Target, a stress responsive alpha/beta barrel protein from Mucilaginibacter: MITDAFVHNVFFWLKNPADTATFVEGVKGLANIKHLRDVHVGVPVPSDKPIIESSYHVSLLTIFNSVEDHDLYQVDPIHEDFLANYVKQYVERVMVTDSVDA

Starting nanobody, numbered sequentially along its chain: QVQLVESGGGLVQAGGSLRLSCAASGFTGSIDFMRWYRQAPGKEREWVAAIRVDRGATYYADSVKGRFTISRDNAKNTVYLQMNSLKPEDTAVYYCNVREWFDNYGADSYWGQGTQVTVSA

Modelled complex:
């Protein structure tokens, strides 16, 4: 069980789905930020089931040991470069969920 | 229209102090942090300090810990950087930054024009 965690989950809808591979390279660059406990970068599994959200293009799961580590991740210059060079250029919509232990 | 106006830079001798200010206005979305970055000639931009708007938590780069203090005047939407025990390696243009968050769009970052800090030996 993942415990003692701040979990930051992000789903990206791209302006042009053809840019997915390029955007994934940008997202993977976030793994170089040293405040992460763990990270997963994904693409949706195709599904026709209405309950499964599969219309996004790229997913990012980041796990931190604390809210402070998440804050330090957010201010890192790598994160700022990601916003300026990838999110602003390629992203149409984003959905974010943040959670801690129940 | 978003505006960030830095002031307080200058020339100072090593061991001296400066206090930078950044007045922020024109935001329509949520702001998470008010931040300071710096960039020396020929170097990449470096994060220096941040203060969280909602709860006042402060964060510092290792290179400035114990010497610099970030603070905020909530009523004026102004952030300060008190820089003590300045060293020649602190010489840089210092930039104020805010990130504005919008529902469903993510975020945009805004930067001031910068203020020069020069620390002589």
């Amino acid at each position: 069980m993942i415990t003692d965690a701040f979990v930051h989950n992000v789903f990206f809808w791209l302006k042009n789905p053809a840019d997915t591979a390029t955007f994934v390279e940008g997202v993977k660059g976030l793994a170089n930020i040293k405040h992460l406990r763990d990270v997963h970068v994904g693409v949706p599994v195709p599904s026709d089931k209405p309950i499964i959200e599969s219309s996004y293009h790229v997913s990012l799961l980041t796990i931190f040991n604390s809210v402070e580590d998440h804050d330090l991740y957010q201010v890192d210059p790598i994160h700022e470069d990601f916003l300026a060079n990838y999110v602003k250029q390629y992203v149409e919509r984003v959905m974010v969920t943040d959670s801690v232990d129940a | 229209q978003v505006q960030l106006v830095e002031s307080g830079g200058g020339l100072v001798q090593a061991g001296g102090s400066l206090r930078l200010s950044c007045a922020a206005s024109g935001f329509t979305g949520s702001i998470d942090f008010m931040r300071w970055y710096r960039q020396a000639p020929g170097k990449e931009r470096e994060w220096v300090a941040a203060i969280r708007v909602d709860r006042g938590a402060t964060y510092y780069a290792d290179s400035v810990k114990g010497r610099f203090t970030i603070s905020r005047d909530n009523a004026k939407n102004t952030v300060y950087l008190q820089m003590n025990s300045l060293k020649p390696e602190d010489t840089a243009v210092y930039y104020c930054n805010v990130r504005e968050w919008f529902d469903n769009y993510g975020a945009d970052s805004y930067w001031g024009q910068g203020t020069q800090v020069t620390v002589s030996a």

Nothing here is measured in a lab: structures and outcomes alike are computed predictions.

## Step 1: R55Y, Y59E and G106R

It seems that R55Y, Y59E and G106R, placed in the starting design, are highly unfavorable to predicted binding. In the parent's CDR2, R55 forms a salt bridge with target D71, while Y59 hydrogen-bonds to D71 and lies against target E68, D71 and L72. G106 in CDR3 only grazes target V94. The variant cannot be placed reliably. Losing a positive charge and adding a negative one beside two acids probably hurts, though no swap is isolated.

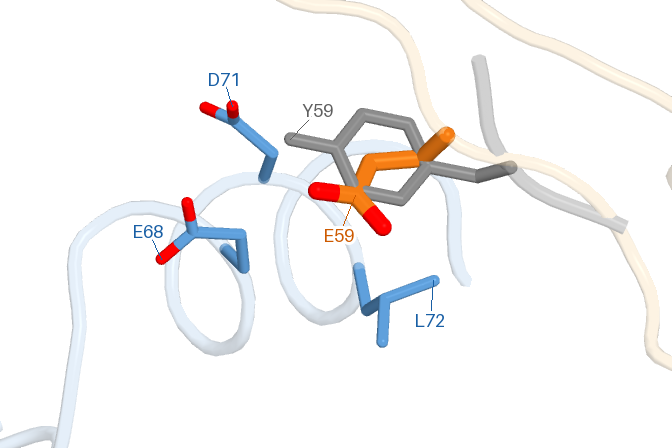
Y59E near target E68, D71 and L72, with the old side chain gray, the new one orange and target residues blue. Only one of the repeated predictions is pictured each time, with dashes for its possible hydrogen bonds; the text counts only contacts that most of the models share.

## Step 2: A107G and S109N

Under the CDR3 swaps A107G and S109N, predicted binding is improved. N109 keeps serine's hydrogen bond to target E80, and G107 brushes target K88, where alanine had no stable contact. Binder Y105 gains packing against target L83, V87 and V94, while framework Y37 and W47 give up some contacts. The loop may be settling differently, through either swap or both. This design becomes the parent.

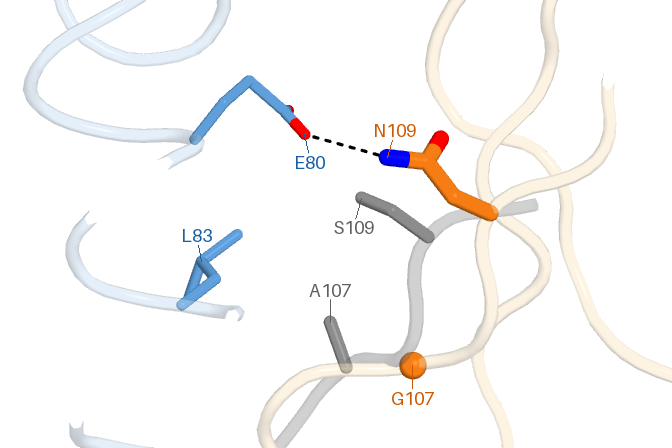
S109N and A107G with target E80 and L83.

## Step 3: F33R

The modelled affinity of the F33R variant, set against the parent, comes out far behind. F33 in CDR1 rests on target D71, Q74 and V75; with arginine, no dependable pose emerges. Despite the nearby acid, a flexible, charged side chain appears to be a poor substitute for the flat ring.

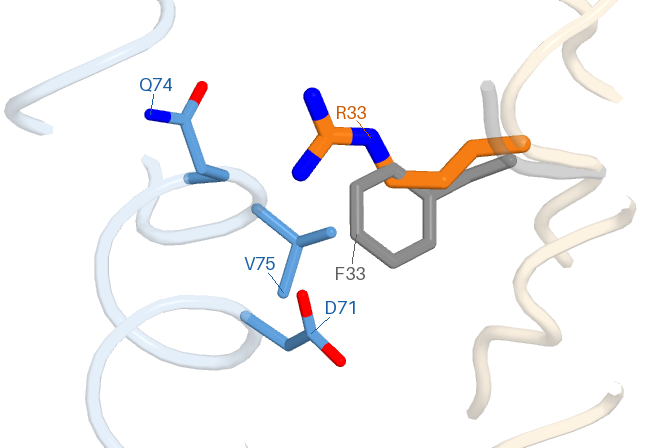
F33R, laid onto the parent's pose, with target D71, Q74 and V75.

## Step 4: F33L and R55E

If I had to sum up the prediction for F33L with R55E, it would be "much worse." The swaps remove the ring on target D71, Q74 and V75 and turn a salt-bridge partner of D71 into another acid. Poorer packing and repulsion are both plausible, but the pose is too uncertain to show either.

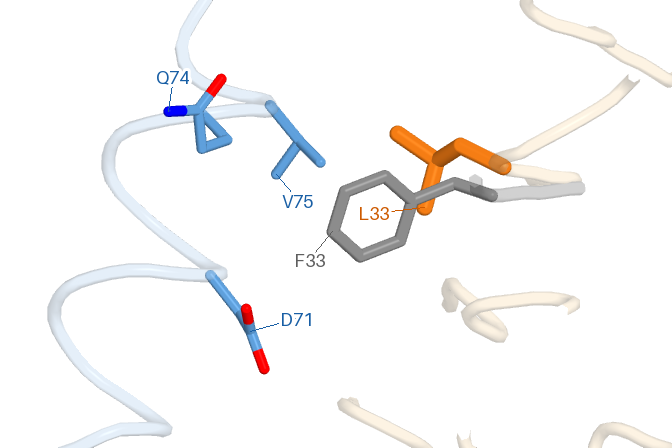
F33L with target D71, Q74 and V75.

## Step 5: F33L, R35Y and Y59H

With F33L, R35Y and Y59H installed, the nanobody is expected to be a far inferior binder. The side chains covering target E68, D71, L72, Q74 and V75 shrink, and CDR1 loses the R35 charge that pairs with target E80. There is no trustworthy pose, and the blame cannot be divided.

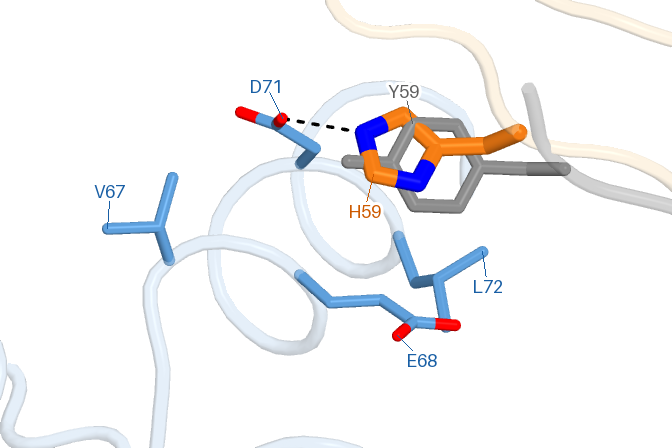
Y59H with target V67, E68, D71 and L72.

## Step 6: Y59K

The way I see it, Y59K is a large loss for predicted binding. Lysine might complement target E68 and D71, yet the variant finds no convincing placement. Charge apparently cannot replace tyrosine's broad packing and its hydrogen bond to D71.

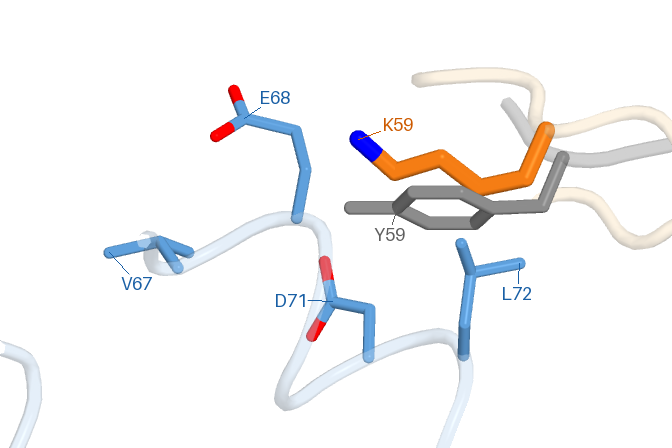
Y59K with target V67, E68, D71 and L72.

## Step 7: R55K, A57Y and Y59F

It seems that R55K, A57Y and Y59F together are very unfavorable to computed binding. All three CDR2 positions face target D71: lysine shortens a salt-bridging side chain, tyrosine adds bulk where alanine hardly touches, and phenylalanine deletes a hydrogen-bonding hydroxyl. Without a reliable pose, the cause stays open.

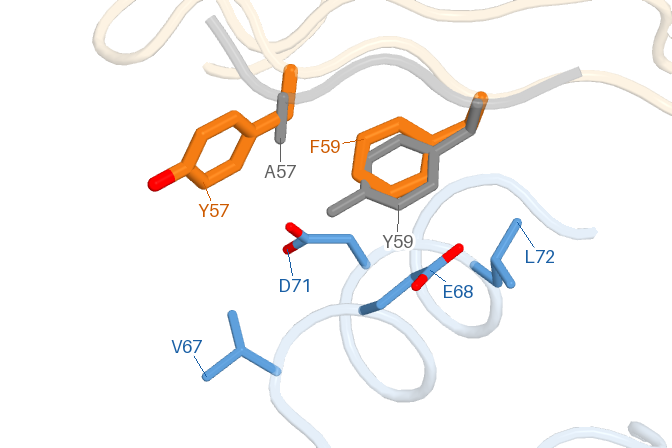
Y59F and A57Y with target V67, E68, D71 and L72.

## Step 8: G106P

Binding under G106P is predicted to improve. Glycine only skims target L83 and V87, whereas proline packs against both helix residues. Binder Y105 trades its packing on target L83, V87 and V94 for packing on target V91 and a hydrogen bond to its backbone, and binder N104 reaches target V96. Proline probably supplies nonpolar surface while stiffening CDR3. The swap is carried forward.

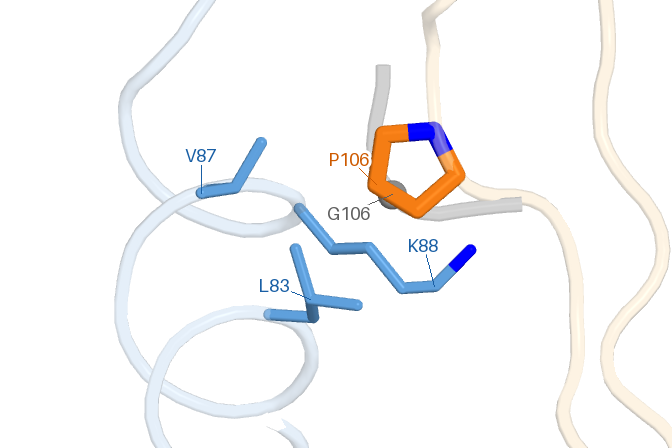
G106P with target L83, V87 and K88.

## Step 9: R35E

The computed affinity of the R35E variant comes out behind the parent's. Glutamate lies against target V75, but the salt bridge to target E80 is gone, and binder N104 leaves target V96. Putting an acid near E80 in place of its partner is the likely cost.

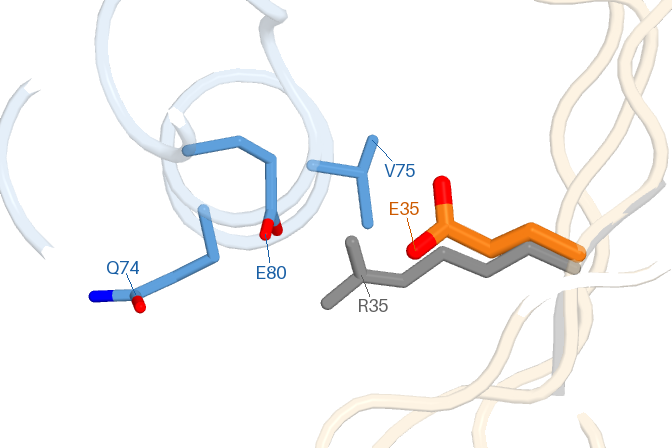
R35E with target Q74, V75 and E80.

## Step 10: I31V, D54S and D103G

In a word, the prediction for I31V, D54S and D103G is "better." These positions, one in each CDR, make no lasting target contact before or after, so the contacts do not explain the gain. Shedding two negative charges may suit this acidic site, but that is conjecture. All three swaps join the parent.

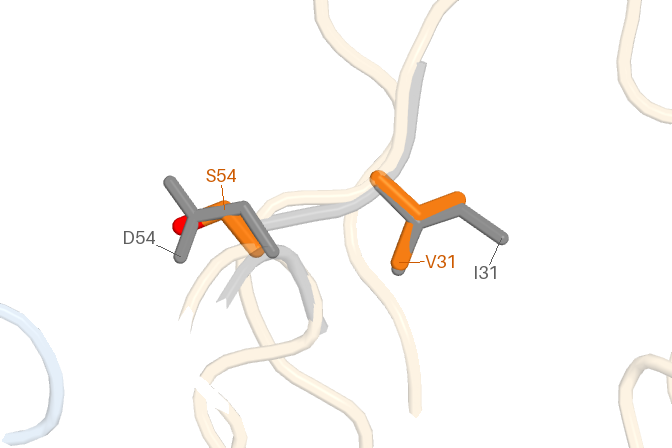
I31V and D54S, with no target residue close enough to draw.

## Step 11: R52Y, R55K and R99I

With R52Y, R55K and R99I installed, the design is predicted to be an inferior binder. Both CDR2 salt bridges to target D71 vanish: Y52 grazes it and K55 has no steady partner. In CDR3, I99 keeps arginine's packing on target L83 but cannot pair with target E80, and binder R35 loses its E80 bridge too. New contacts from binder Y37, W47 and A50 around target V75 and P77 apparently do not compensate.

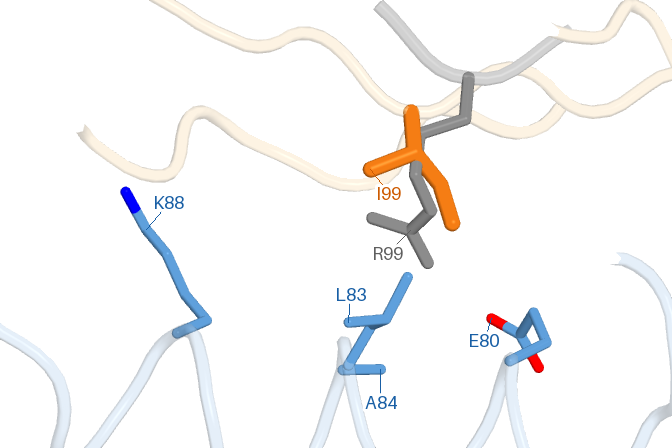
R99I with target E80, L83, A84 and K88.

## Step 12: F33I

As I read it, F33I is a heavy loss for modelled binding. Isoleucine still meets target V75 but gives up D71 and Q74. Binder A50 gains contact with V75, while binder N104 and Y105 lose target V96 and V91, respectively. Hydrophobicity alone seems insufficient here; the ring's reach probably helps seat the whole nanobody.

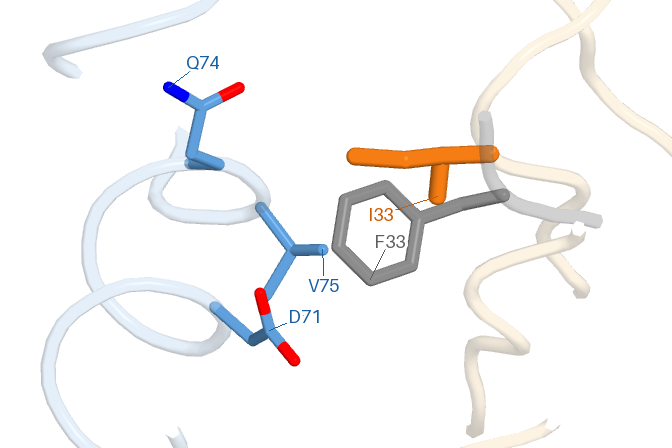
F33I with target D71, Q74 and V75.

## Step 13: F33W and N109V

It seems that F33W with N109V is strongly unfavorable to predicted binding. Tryptophan retains the packing on target D71, Q74 and V75 and adds a hydrogen bond to Q74, as does binder R52. Valine loses asparagine's hydrogen bond to target E80, and binder Y105 stops packing on target V91. The contacts cast more suspicion on valine, but the larger ring is not cleared.

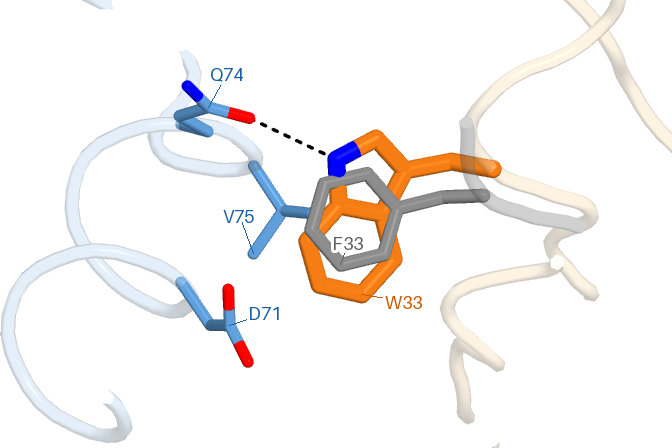
F33W with target D71, Q74 and V75.

## Step 14: P106G, G107V and N109S

Under P106G, G107V and N109S, computed binding is severely impaired. Position 106 lets go of target L83 and V87, position 109 no longer bonds to target E80, and V107 merely brushes target V87 and K88. Binder N104 exchanges its packing on target V94 and V96 for a backbone hydrogen bond to V94, and binder Y105 loses its bond to the K88 backbone. Together the swaps appear to loosen CDR3.

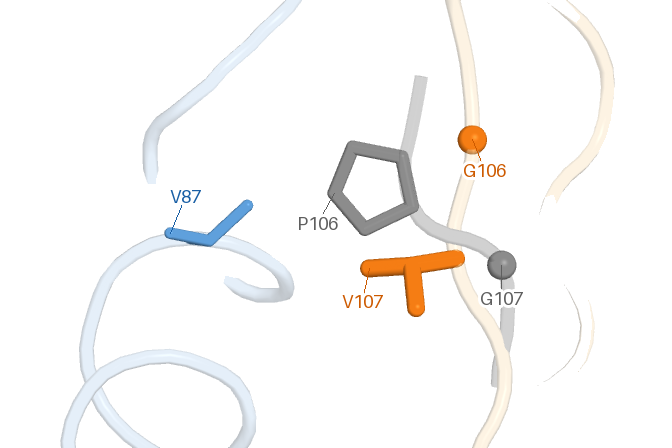
P106G and G107V near target V87, with the parent laid onto the new pose.

## Step 15: Y59F

Set against the parent, the Y59F variant comes out behind in predicted affinity. The ring still covers target E68, D71 and L72, and only the hydrogen bond to D71 disappears. This suggests that the hydroxyl matters in itself, while the larger drop with Y59K, in an earlier parent, argues for the ring as well.

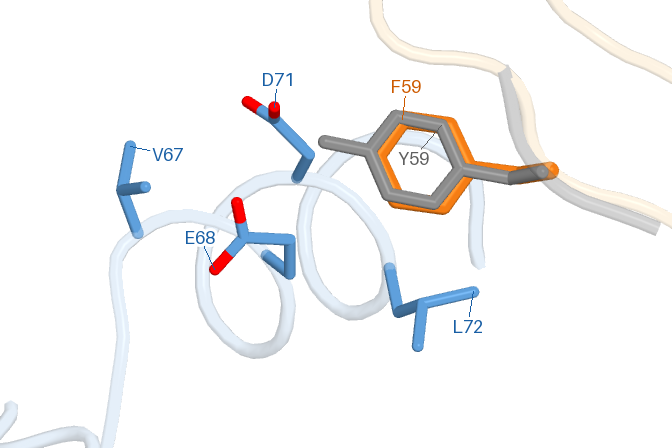
Y59F with target V67, E68, D71 and L72.

## Step 16: N109Y

Summed up briefly, N109Y is predicted to be far worse. Tyrosine leans on target E80 instead of hydrogen-bonding to it, and binder N104 and Y105 lose contacts with target V94 and V91, respectively. A bulky ring here may displace the rest of the loop.

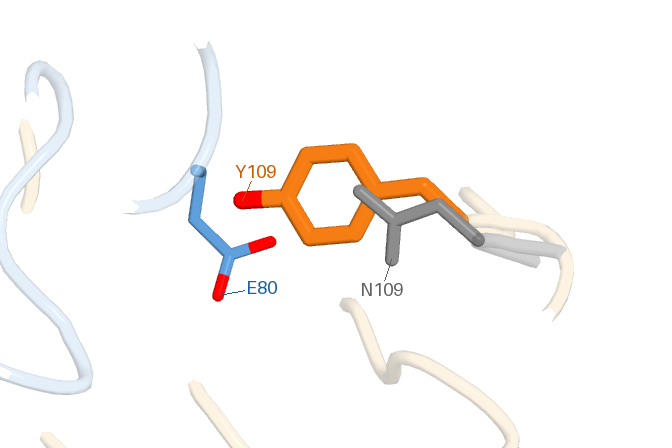
N109Y with target E80.

## Step 17: P106G

With P106G alone installed, the nanobody is expected to be a much poorer binder. The packing on target L83 and V87 disappears, along with binder N104's packing on target V94 and V96 and binder Y105's hydrogen bond to the target K88 backbone. This supports proline as an organizer of CDR3, and its removal could by itself account for step 14.

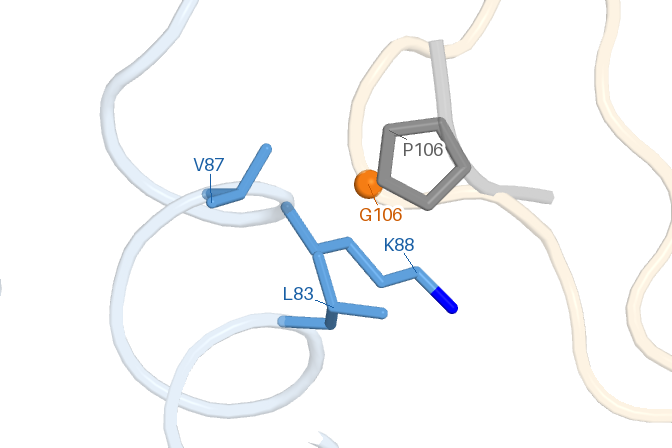
P106G with target L83, V87 and K88.

## What the target wants

The best design comes from step 10. It carries I31V, D54S, D103G, G106P, A107G and S109N, has a confidently modelled interface, and is predicted to bind far better than the start.

Its sequence: QVQLVESGGGLVQAGGSLRLSCAASGFTGSVDFMRWYRQAPGKEREWVAAIRVSRGATYYADSVKGRFTISRDNAKNTVYLQMNSLKPEDTAVYYCNVREWFGNYPGDNYWGQGTQVTVSA

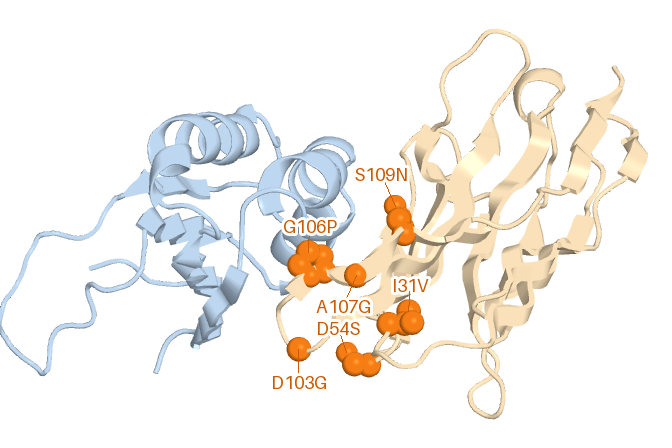
The whole final complex, target pale blue and binder pale orange, with side chains that differ from the start as orange spheres.

The predictions favor arginines facing the target's acids: binder R52 and R55 at target D71, and binder R35 and R99 at target E80. Of these, only R35 is tested alone. They also favor two aromatic rings on the target helix running through E68 to V75: phenylalanine at binder position 33, and tyrosine at 59 with its hydroxyl on D71.

In CDR3, they favor proline at 106 against target L83 and V87, and a compact hydrogen-bond donor at 109 for target E80, with asparagine the best supported. In this arrangement, binder W101 rests on target L83, binder N104 on target V94 and V96, binder Y105 bonds to the target backbone at V87, K88 and V91, and binder D108 pairs with target K88. These four binder positions are never varied.

The changes to avoid are acids facing target D71 or E80, nonaromatic side chains at binder 33 or 59, loss of the Y59 hydroxyl, glycine at 106, and bulky or, less certainly, nonpolar residues at 109.